The target is a MarR family transcriptional regulator from the bacterium Nonomuraea phyllanthi, possibly one domain of it. The binder is a three-helix miniprotein of 69 residues.

Target sequence: MVLNSLAAAEAAGLNATDYHALNLLDLTGPLTSGELAVRAGLTTGATTRLIDRLERGGHARRVPDPADRRKVMVESAGTPEGLIAAARNA

Starting binder sequence: SSESVEALFITLLRLIDSALDRTDDDDIADELYDLAADVKENGRGDRRKLRKYAKRYSRIIEKMAKKNR

Predicted starting complex, target first:
Amino acid sequence: MVLNSLAAAEAAGLNATDYHALNLLDLTGPLTSGELAVRAGLTTGATTRLIDRLERGGHARRVPDPADRRKVMVESAGTPEGLIAAARNA
Amino acid sequence: SSESVEALFITLLRLIDSALDRTDDDDIADELYDLAADVKENGRGDRRKLRKYAKRYSRIIEKMAKKNR
Repeated sequence: MVLNSLAAAEAAGLNATDYHALNLLDLTGPLTSGELAVRAGLTTGATTRLIDRLERGGHARRVPDPADRRKVMVESAGTPEGLIAAARNA
Repeated sequence: SSESVEALFITLLRLIDSALDRTDDDDIADELYDLAADVKENGRGDRRKLRKYAKRYSRIIEKMAKKNR
């Protein structure tokens, strides 16, 4: 689980596009940057900046693609606090 | 949580609408309309179904991308 609302995302420094991309990653599991761009309807450059914002905030991370280690996947990470809270309170 | 499931539902419908704006292929549009109807009818509050619908969305987007190239 990641962010529960757009208001919470904005309080964490994420815009609406960031929020929906993060939800997309929750829905699909890991995606390459190119897959994320196409599915979110973003340019390559906008996608790179979005991934950087999500990583900086601890919401996503880049991981190697297990099928092709030259490719990089992006996956939802959640915040450490969010993961602990969800495990405890859920 | 139940709040995050609602967020996923909203996001998926938004993504489908955005894809409809980007395609001029009648078959792709029909698939997206059918998916949106299923999501609206059956997806609210059901994380498992929403994830299955997202896989269907991804397959449609792959088709759309291939037809553009």

The binder lays its helices 1 and 3 against the target. From helix 1, Leu8 sits against the target's Asn23, Asp26 and Leu27, Thr11 hydrogen-bonds to His20 and Asn23, Arg14 rests on His20, and Leu15 covers Leu24. From helix 3, Arg47 and Arg51 form salt bridges with Asp26, Ala54 lies on Leu27, Tyr57 and Ser58 hydrogen-bond at Arg39, and Ile61 covers Val38 and Arg39. The structures and the effects on binding are all computed, read from how a structure prediction model rates each interface, and none is measured; whether any of these designs really binds is unknown. At each step, the parent sequence is the best design so far.

A binder at least as good as the parent sequence is needed. Does p.Ala7Gly clear that bar? Ala7, on helix 1, lightly touches the target's Asn4, Tyr19 and Asn23. No, the variant is predicted to fall far short. The model no longer places the binder dependably, so Gly7 has no contacts to read. Glycine loosens helices, which may be part of the cause. The parent sequence is unchanged.

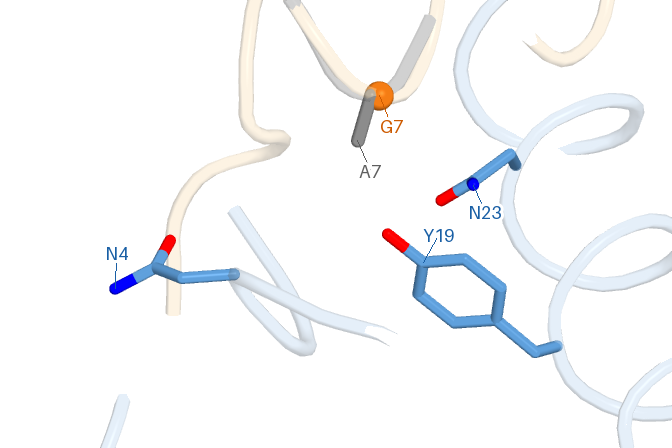
p.Ala7Gly in close-up, with the old side chain gray, the new one orange and the target's Asn4, Tyr19 and Asn23 blue. Dashes in these pictures mark polar contacts in a single prediction; only those that persist from model to model count as bonds in the text.

In which direction do p.Arg51Tyr and p.Glu62Tyr, made together, shift affinity? Arg51 forms a salt bridge with the target's Asp26, hydrogen-bonds to its backbone and lies on Leu27; Glu62 grazes Arg39. Downward, and by a large margin, according to the prediction. No trustworthy docked arrangement remains. Tyrosine cannot replace arginine's charge beside Asp26, a plausible factor, but the two replacements are not separated. Neither is kept.

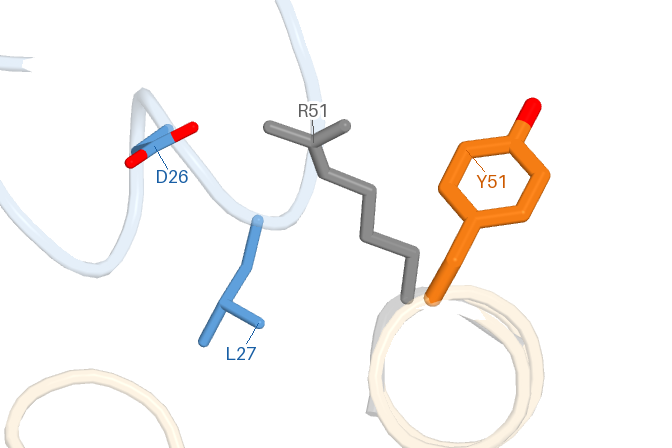
p.Arg51Tyr in close-up, laid onto the earlier pose, with the target's Asp26 and Leu27.

Suppose p.Ile61Gln and p.Glu62Lys are introduced together. What happens to binding? Ile61 covers the target's Val38 and Arg39, while Glu62 has slight contact with Arg39. Binding is predicted to weaken greatly, with no reliable pose. Glutamine is more polar than isoleucine, and Lys62 brings positive charge near Arg39; either could contribute, and the pair cannot tell us which. The parent sequence stands.

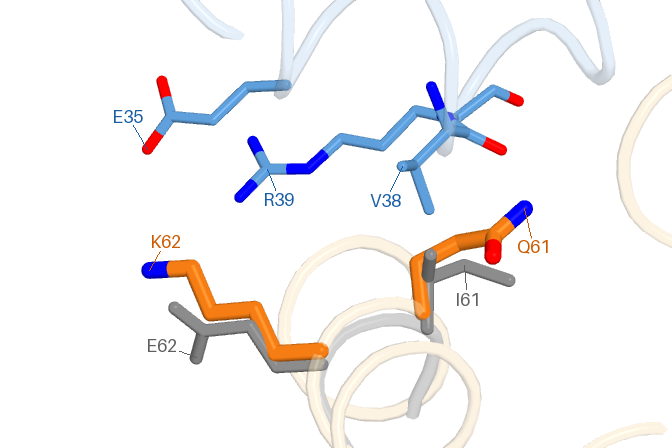
p.Ile61Gln and p.Glu62Lys in close-up, laid onto the earlier pose, with the target's Glu35, Val38 and Arg39.

In a panel of designs, does p.Lys55Asn make the binder stick better? Lys55, on helix 3, has no lasting contact with the target. No, binding is predicted to get worse. Asn55 touches nothing on the target either, yet Arg51 loses its salt bridge and hydrogen bond to Asp26 and its contact with Leu27. The loss at Arg51 fits the outcome, but the contacts do not show how residue 55 causes it. Lys55 stays.

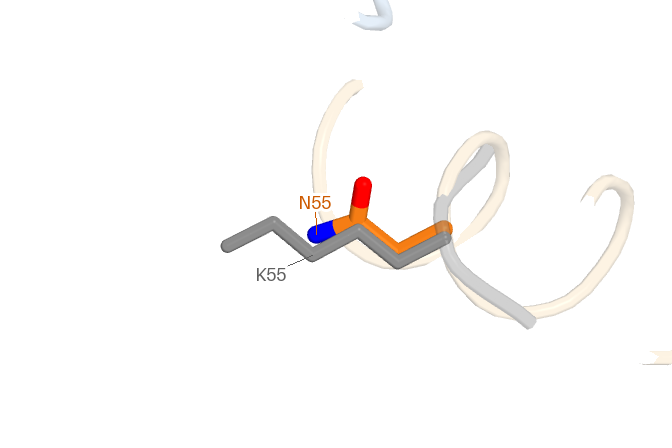
p.Lys55Asn in close-up, where no target residue is close enough to be drawn.

What is the impact of p.Ala7Arg together with p.Ala54Ser on binding strength? Ala7 lightly touches the target's Asn4, Tyr19 and Asn23; Ala54 lies against Leu27. Predicted binding strength decreases sharply, and the docked arrangement is lost. Arginine is much bulkier than alanine and serine is more polar, so both are suspects and neither can be singled out. Both alanines remain.

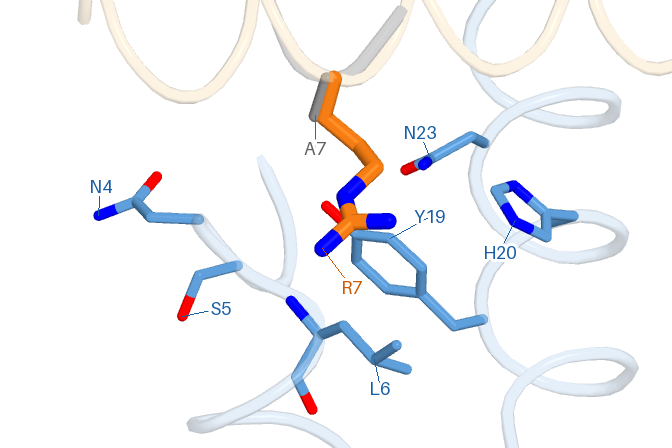
p.Ala7Arg in close-up, laid onto the earlier pose, with the target's Asn4, Ser5, Leu6, Tyr19, His20 and Asn23.

Can p.Arg51Ala at least equal the parent sequence? This replacement tests Arg51 alone, with its salt bridge to the target's Asp26, its hydrogen bond to that residue's backbone and its contact with Leu27. No, it is predicted to fall far short. Ala51 keeps only a faint touch on Leu27. The likely reason is the loss of both charge and length. Arg51 is retained.

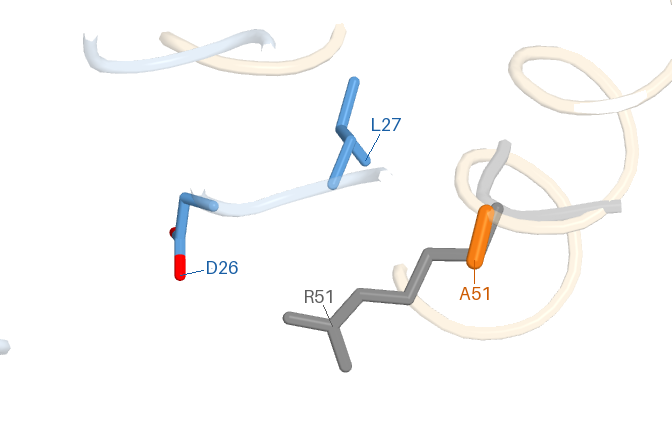
p.Arg51Ala in close-up, with the target's Asp26 and Leu27.

Which way does p.Arg47Asn shift affinity? Arg47, also on helix 3, forms a salt bridge with the target's Asp26. Downward, with a large predicted drop. The model offers no dependable pose for Asn47. Asparagine is polar but uncharged, so it cannot restore the salt bridge, which probably matters here. Arg47 stays.

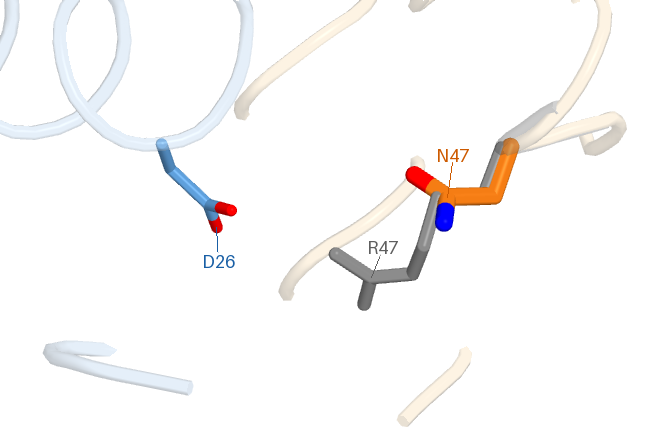
p.Arg47Asn in close-up, laid onto the earlier pose, with the target's Asp26.

Suppose p.Ala7Leu is introduced. What follows for binding? The small Ala7 has only light contact with the target's Asn4, Tyr19 and Asn23. Binding is predicted to weaken greatly, and Leu7 cannot be placed with confidence. Leucine's extra bulk may not fit this close to the target, though without a pose that remains a guess. Ala7 is kept.

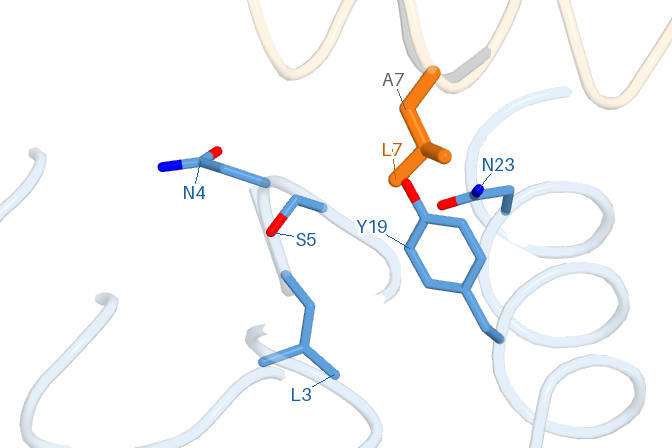
p.Ala7Leu in close-up, laid onto the earlier pose, with the target's Leu3, Asn4, Ser5, Tyr19 and Asn23.

Does p.Leu15Phe improve the binder's hold on the target? Leu15, on helix 1, sits against the target's Leu24. No, it makes predicted binding much worse. No reliable contacts can be assigned to Phe15. Both side chains are nonpolar, so the larger aromatic ring is the likelier problem. Leu15 remains.

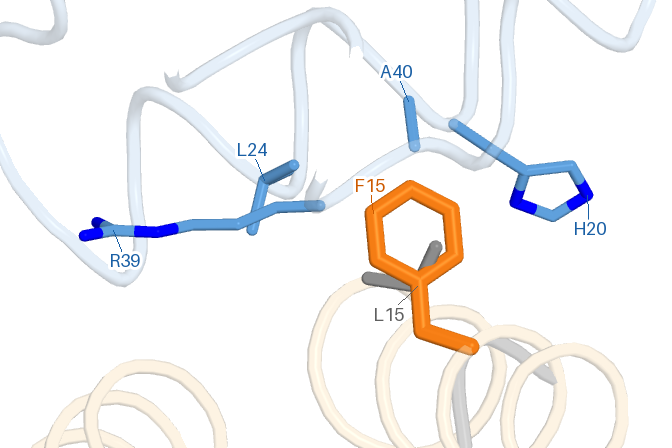
p.Leu15Phe in close-up, laid onto the earlier pose, with the target's His20, Leu24, Arg39 and Ala40.

How does p.Ser4Arg affect binding strength? Ser4, near the start of helix 1, merely grazes the target's Asn4. Predicted binding strength increases. Arg4 hydrogen-bonds to Asn23, forms a salt bridge with Asp26 and lies against Pro80, while Ala7 now rests on Tyr19. Arg51 gives up its hydrogen bond to the backbone of Asp26 but keeps its salt bridge. A long, positive side chain probably suits this acidic spot better than a short, neutral one. Arg4 joins the parent sequence.

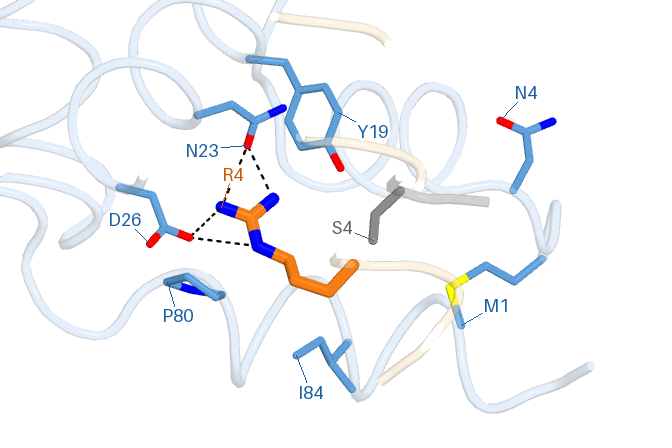
p.Ser4Arg in close-up, with the target's Met1, Asn4, Tyr19, Asn23, Asp26, Pro80 and Ile84.

With Arg4 in place, does p.Arg4Met hold the parent sequence's level? It removes the hydrogen bond to the target's Asn23, the salt bridge with Asp26 and the contact with Pro80. Yes, it is predicted to match it, roughly. Met4 lightly touches Val2, Leu3, Asn4, Asn23 and Asp26; Arg51 regains its hydrogen bond to the backbone of Asp26, and Ala7 leaves Tyr19. These gains may offset the lost charge. Arg4 is retained.

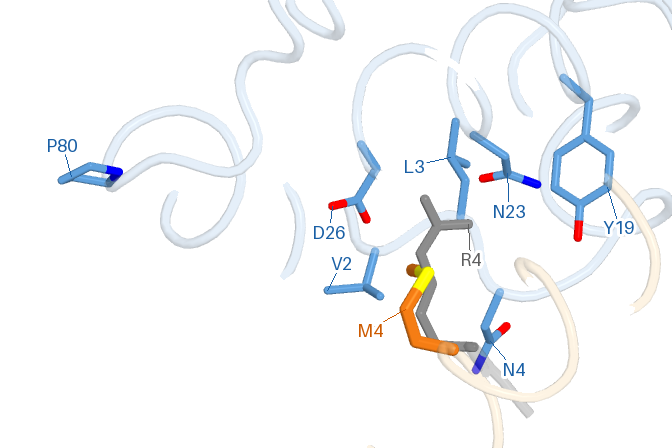
p.Arg4Met in close-up, with the target's Val2, Leu3, Asn4, Tyr19, Asn23, Asp26 and Pro80.

Predict the direction for p.Leu50His with p.Ile61Val. Leu50 brushes the target's Leu27, and Ile61 covers Val38 and Arg39. Downward: affinity is predicted to drop greatly, and the pose is no longer dependable. Histidine is more polar than leucine, and valine is slightly smaller than isoleucine. Which change does the damage is unresolved. Neither is carried forward.

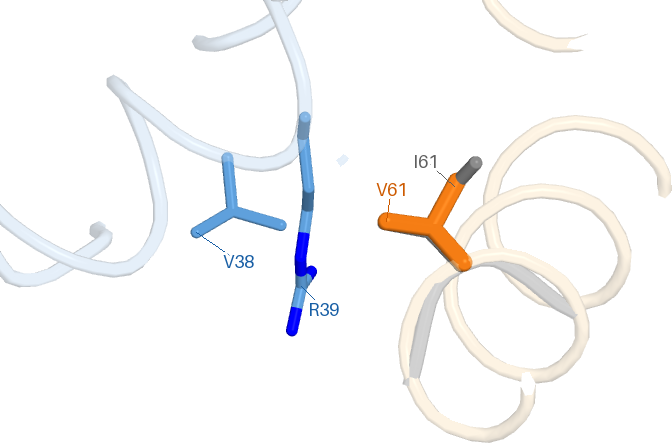
p.Ile61Val in close-up, laid onto the earlier pose, with the target's Val38 and Arg39.

What would p.Leu15Tyr do to binding? Leu15 still sits against the target's Leu24. It would probably weaken binding greatly, by the same computed measure, and Tyr15 has no trustworthy placement. Like phenylalanine at this position, tyrosine is a larger, aromatic side chain, so a size limit is a reasonable inference. Leu15 stays.

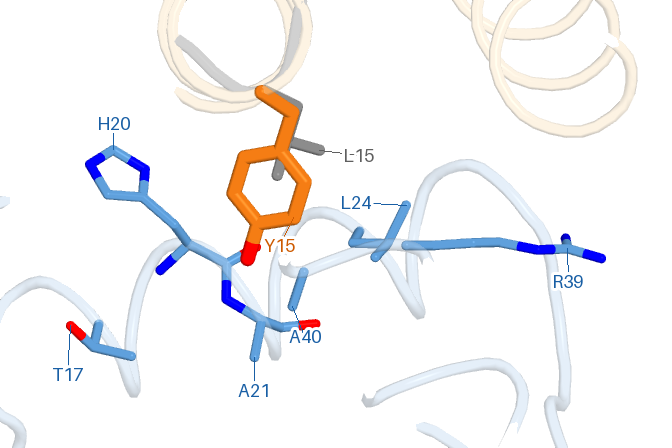
p.Leu15Tyr in close-up, laid onto the earlier pose, with the target's Thr17, His20, Ala21, Leu24, Arg39 and Ala40.

Would p.Arg4Leu plus p.Arg22Lys give a tighter binder? Arg4 contacts the target's Asn23, Asp26 and Pro80, and Arg22 hydrogen-bonds to the backbone of Val38. No, predicted binding gets worse. The binder shifts on the target: Leu4 only skims Asn4 and Asp26, Lys22 hydrogen-bonds to the backbone of Gly41, Glu3 gains contact with Asn4, and Ala7 loses Tyr19. Leucine's lack of charge may contribute, but the replacements are not separated. Both arginines stay.

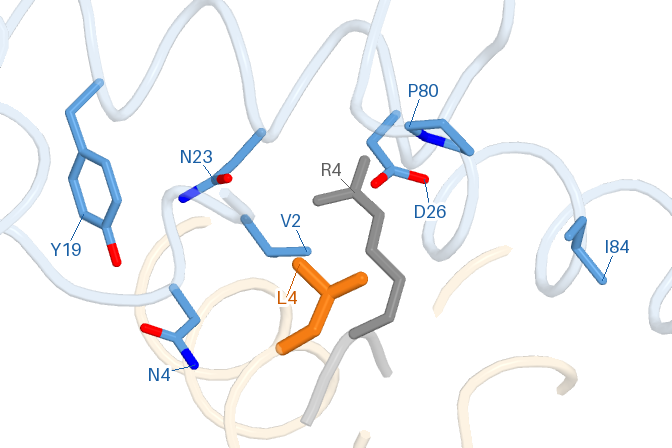
p.Arg4Leu in close-up, with the target's Val2, Asn4, Tyr19, Asn23, Asp26, Pro80 and Ile84.

What effect do p.Ala7Gly and p.Ile61Met have together, now that Arg4 is present? Ala7 rests on the target's Tyr19, and Ile61 covers Val38 and Arg39. Predicted binding strength increases. Gly7 makes a hydrogen bond from its own backbone to Asn23, Met61 still covers Val38 and Arg39, and Ala65 gains contact with Val38. Methionine's flexible, nonpolar side chain plausibly suits that surface, but the gain belongs to the pair. Both replacements join the parent sequence.

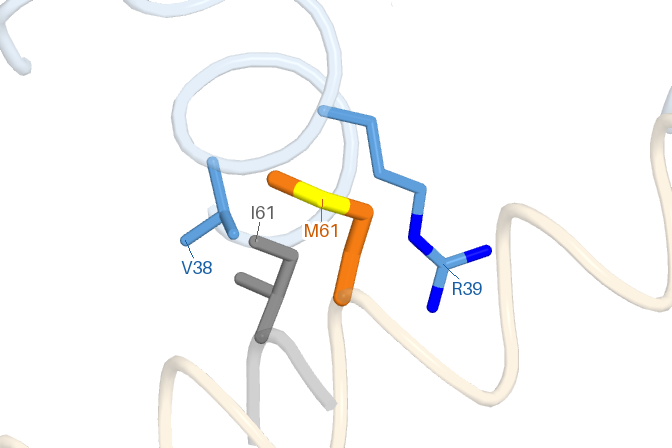
p.Ile61Met in close-up, with the target's Val38 and Arg39.

Do p.Ser58Lys and p.Glu62Tyr together keep the binder up to standard? Ser58 hydrogen-bonds to the target's Arg39 and lies against it; Glu62 forms a salt bridge with Arg39, although it also sits near the like-charged Glu35. No, the variant is predicted to fall far short, with no reliable pose. Placing Lys58 near Arg39 while removing Glu62's negative charge is probably unfavorable, though the shares are unknown. Ser58 and Glu62 remain.

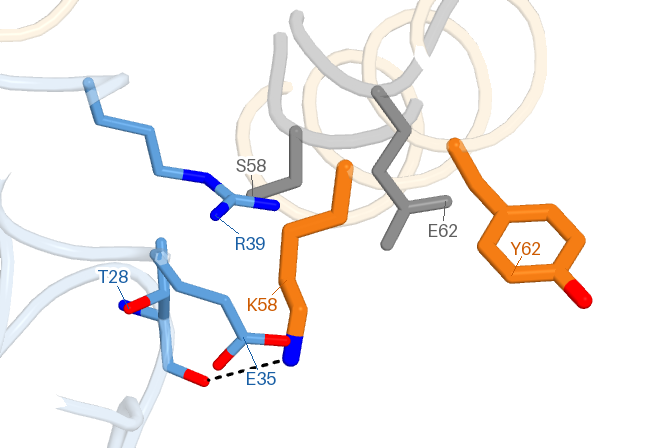
p.Ser58Lys and p.Glu62Tyr in close-up, with the target's Thr28, Glu35 and Arg39.

Does affinity move up or down with p.Arg51Lys and p.Tyr57Phe? Arg51 holds the target's Asp26 and lies on Leu27; Tyr57 hydrogen-bonds to the backbone of Arg39 and rests on that residue. Neither direction: predicted affinity is about unchanged. Lys51 keeps contact with Leu27 but not the salt bridge, and Phe57 keeps its contact with Arg39 without the hydrogen bond. Retained length, positive charge and aromaticity may compensate. The parent sequence is unchanged.

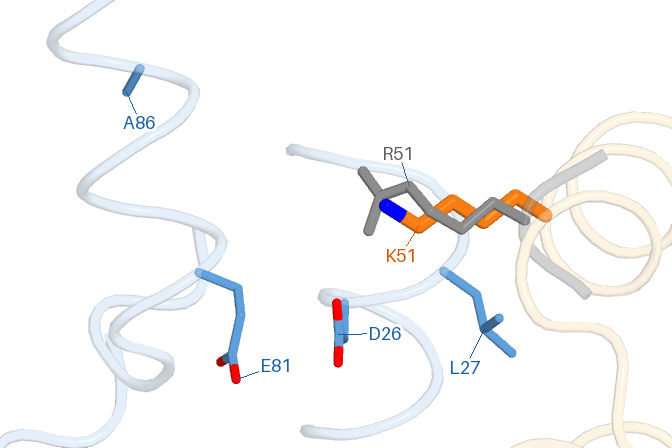
p.Arg51Lys in close-up, with the target's Asp26, Leu27, Glu81 and Ala86.

The best design overall therefore carries p.Ser4Arg, p.Ala7Gly and p.Ile61Met, and is predicted to bind far better than the starting design.

Final binder sequence: SSERVEGLFITLLRLIDSALDRTDDDDIADELYDLAADVKENGRGDRRKLRKYAKRYSRIMEKMAKKNR

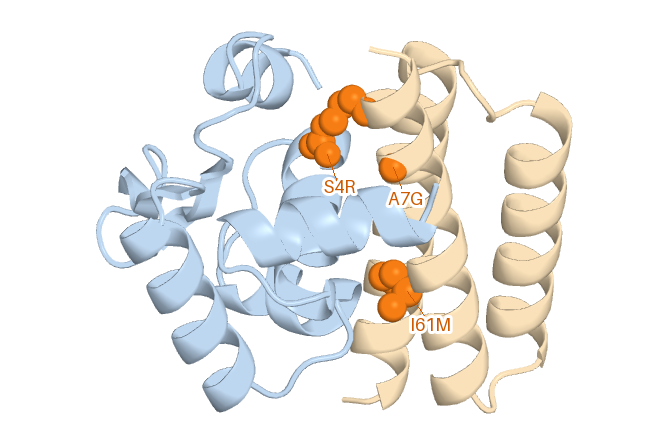
The whole final complex, with the target pale blue, the binder pale orange and the side chains that differ from the start shown as orange spheres.

What does this target want from a binder? The predictions favor positive charge around the target's Asp26. Arg47 and Arg51 each fail badly when replaced alone by asparagine and alanine, respectively. Lysine at 51 appears tolerable, at least alongside Phe57. Arginine at 4 improves on serine, but methionine does about as well, so charge there is helpful rather than essential.

Against the target's Leu24, the predictions favor leucine at 15 and disfavor the larger aromatics phenylalanine and tyrosine. Over Val38 and Arg39, they favor a nonpolar residue at 61, with methionine present in the best design; the glutamine and valine variants each carried a second replacement, so their failures are not clear verdicts on position 61. Near Arg39, keeping Ser58 and Glu62 is the safer choice, again without isolated evidence.

Position 7 calls for something small, and its context matters: glycine fails alone in the starting design, yet belongs to the best one alongside Arg4 and Met61. Leucine there fares badly, as does arginine when paired with Ser54. Even Lys55, which does not touch the target, is best left alone.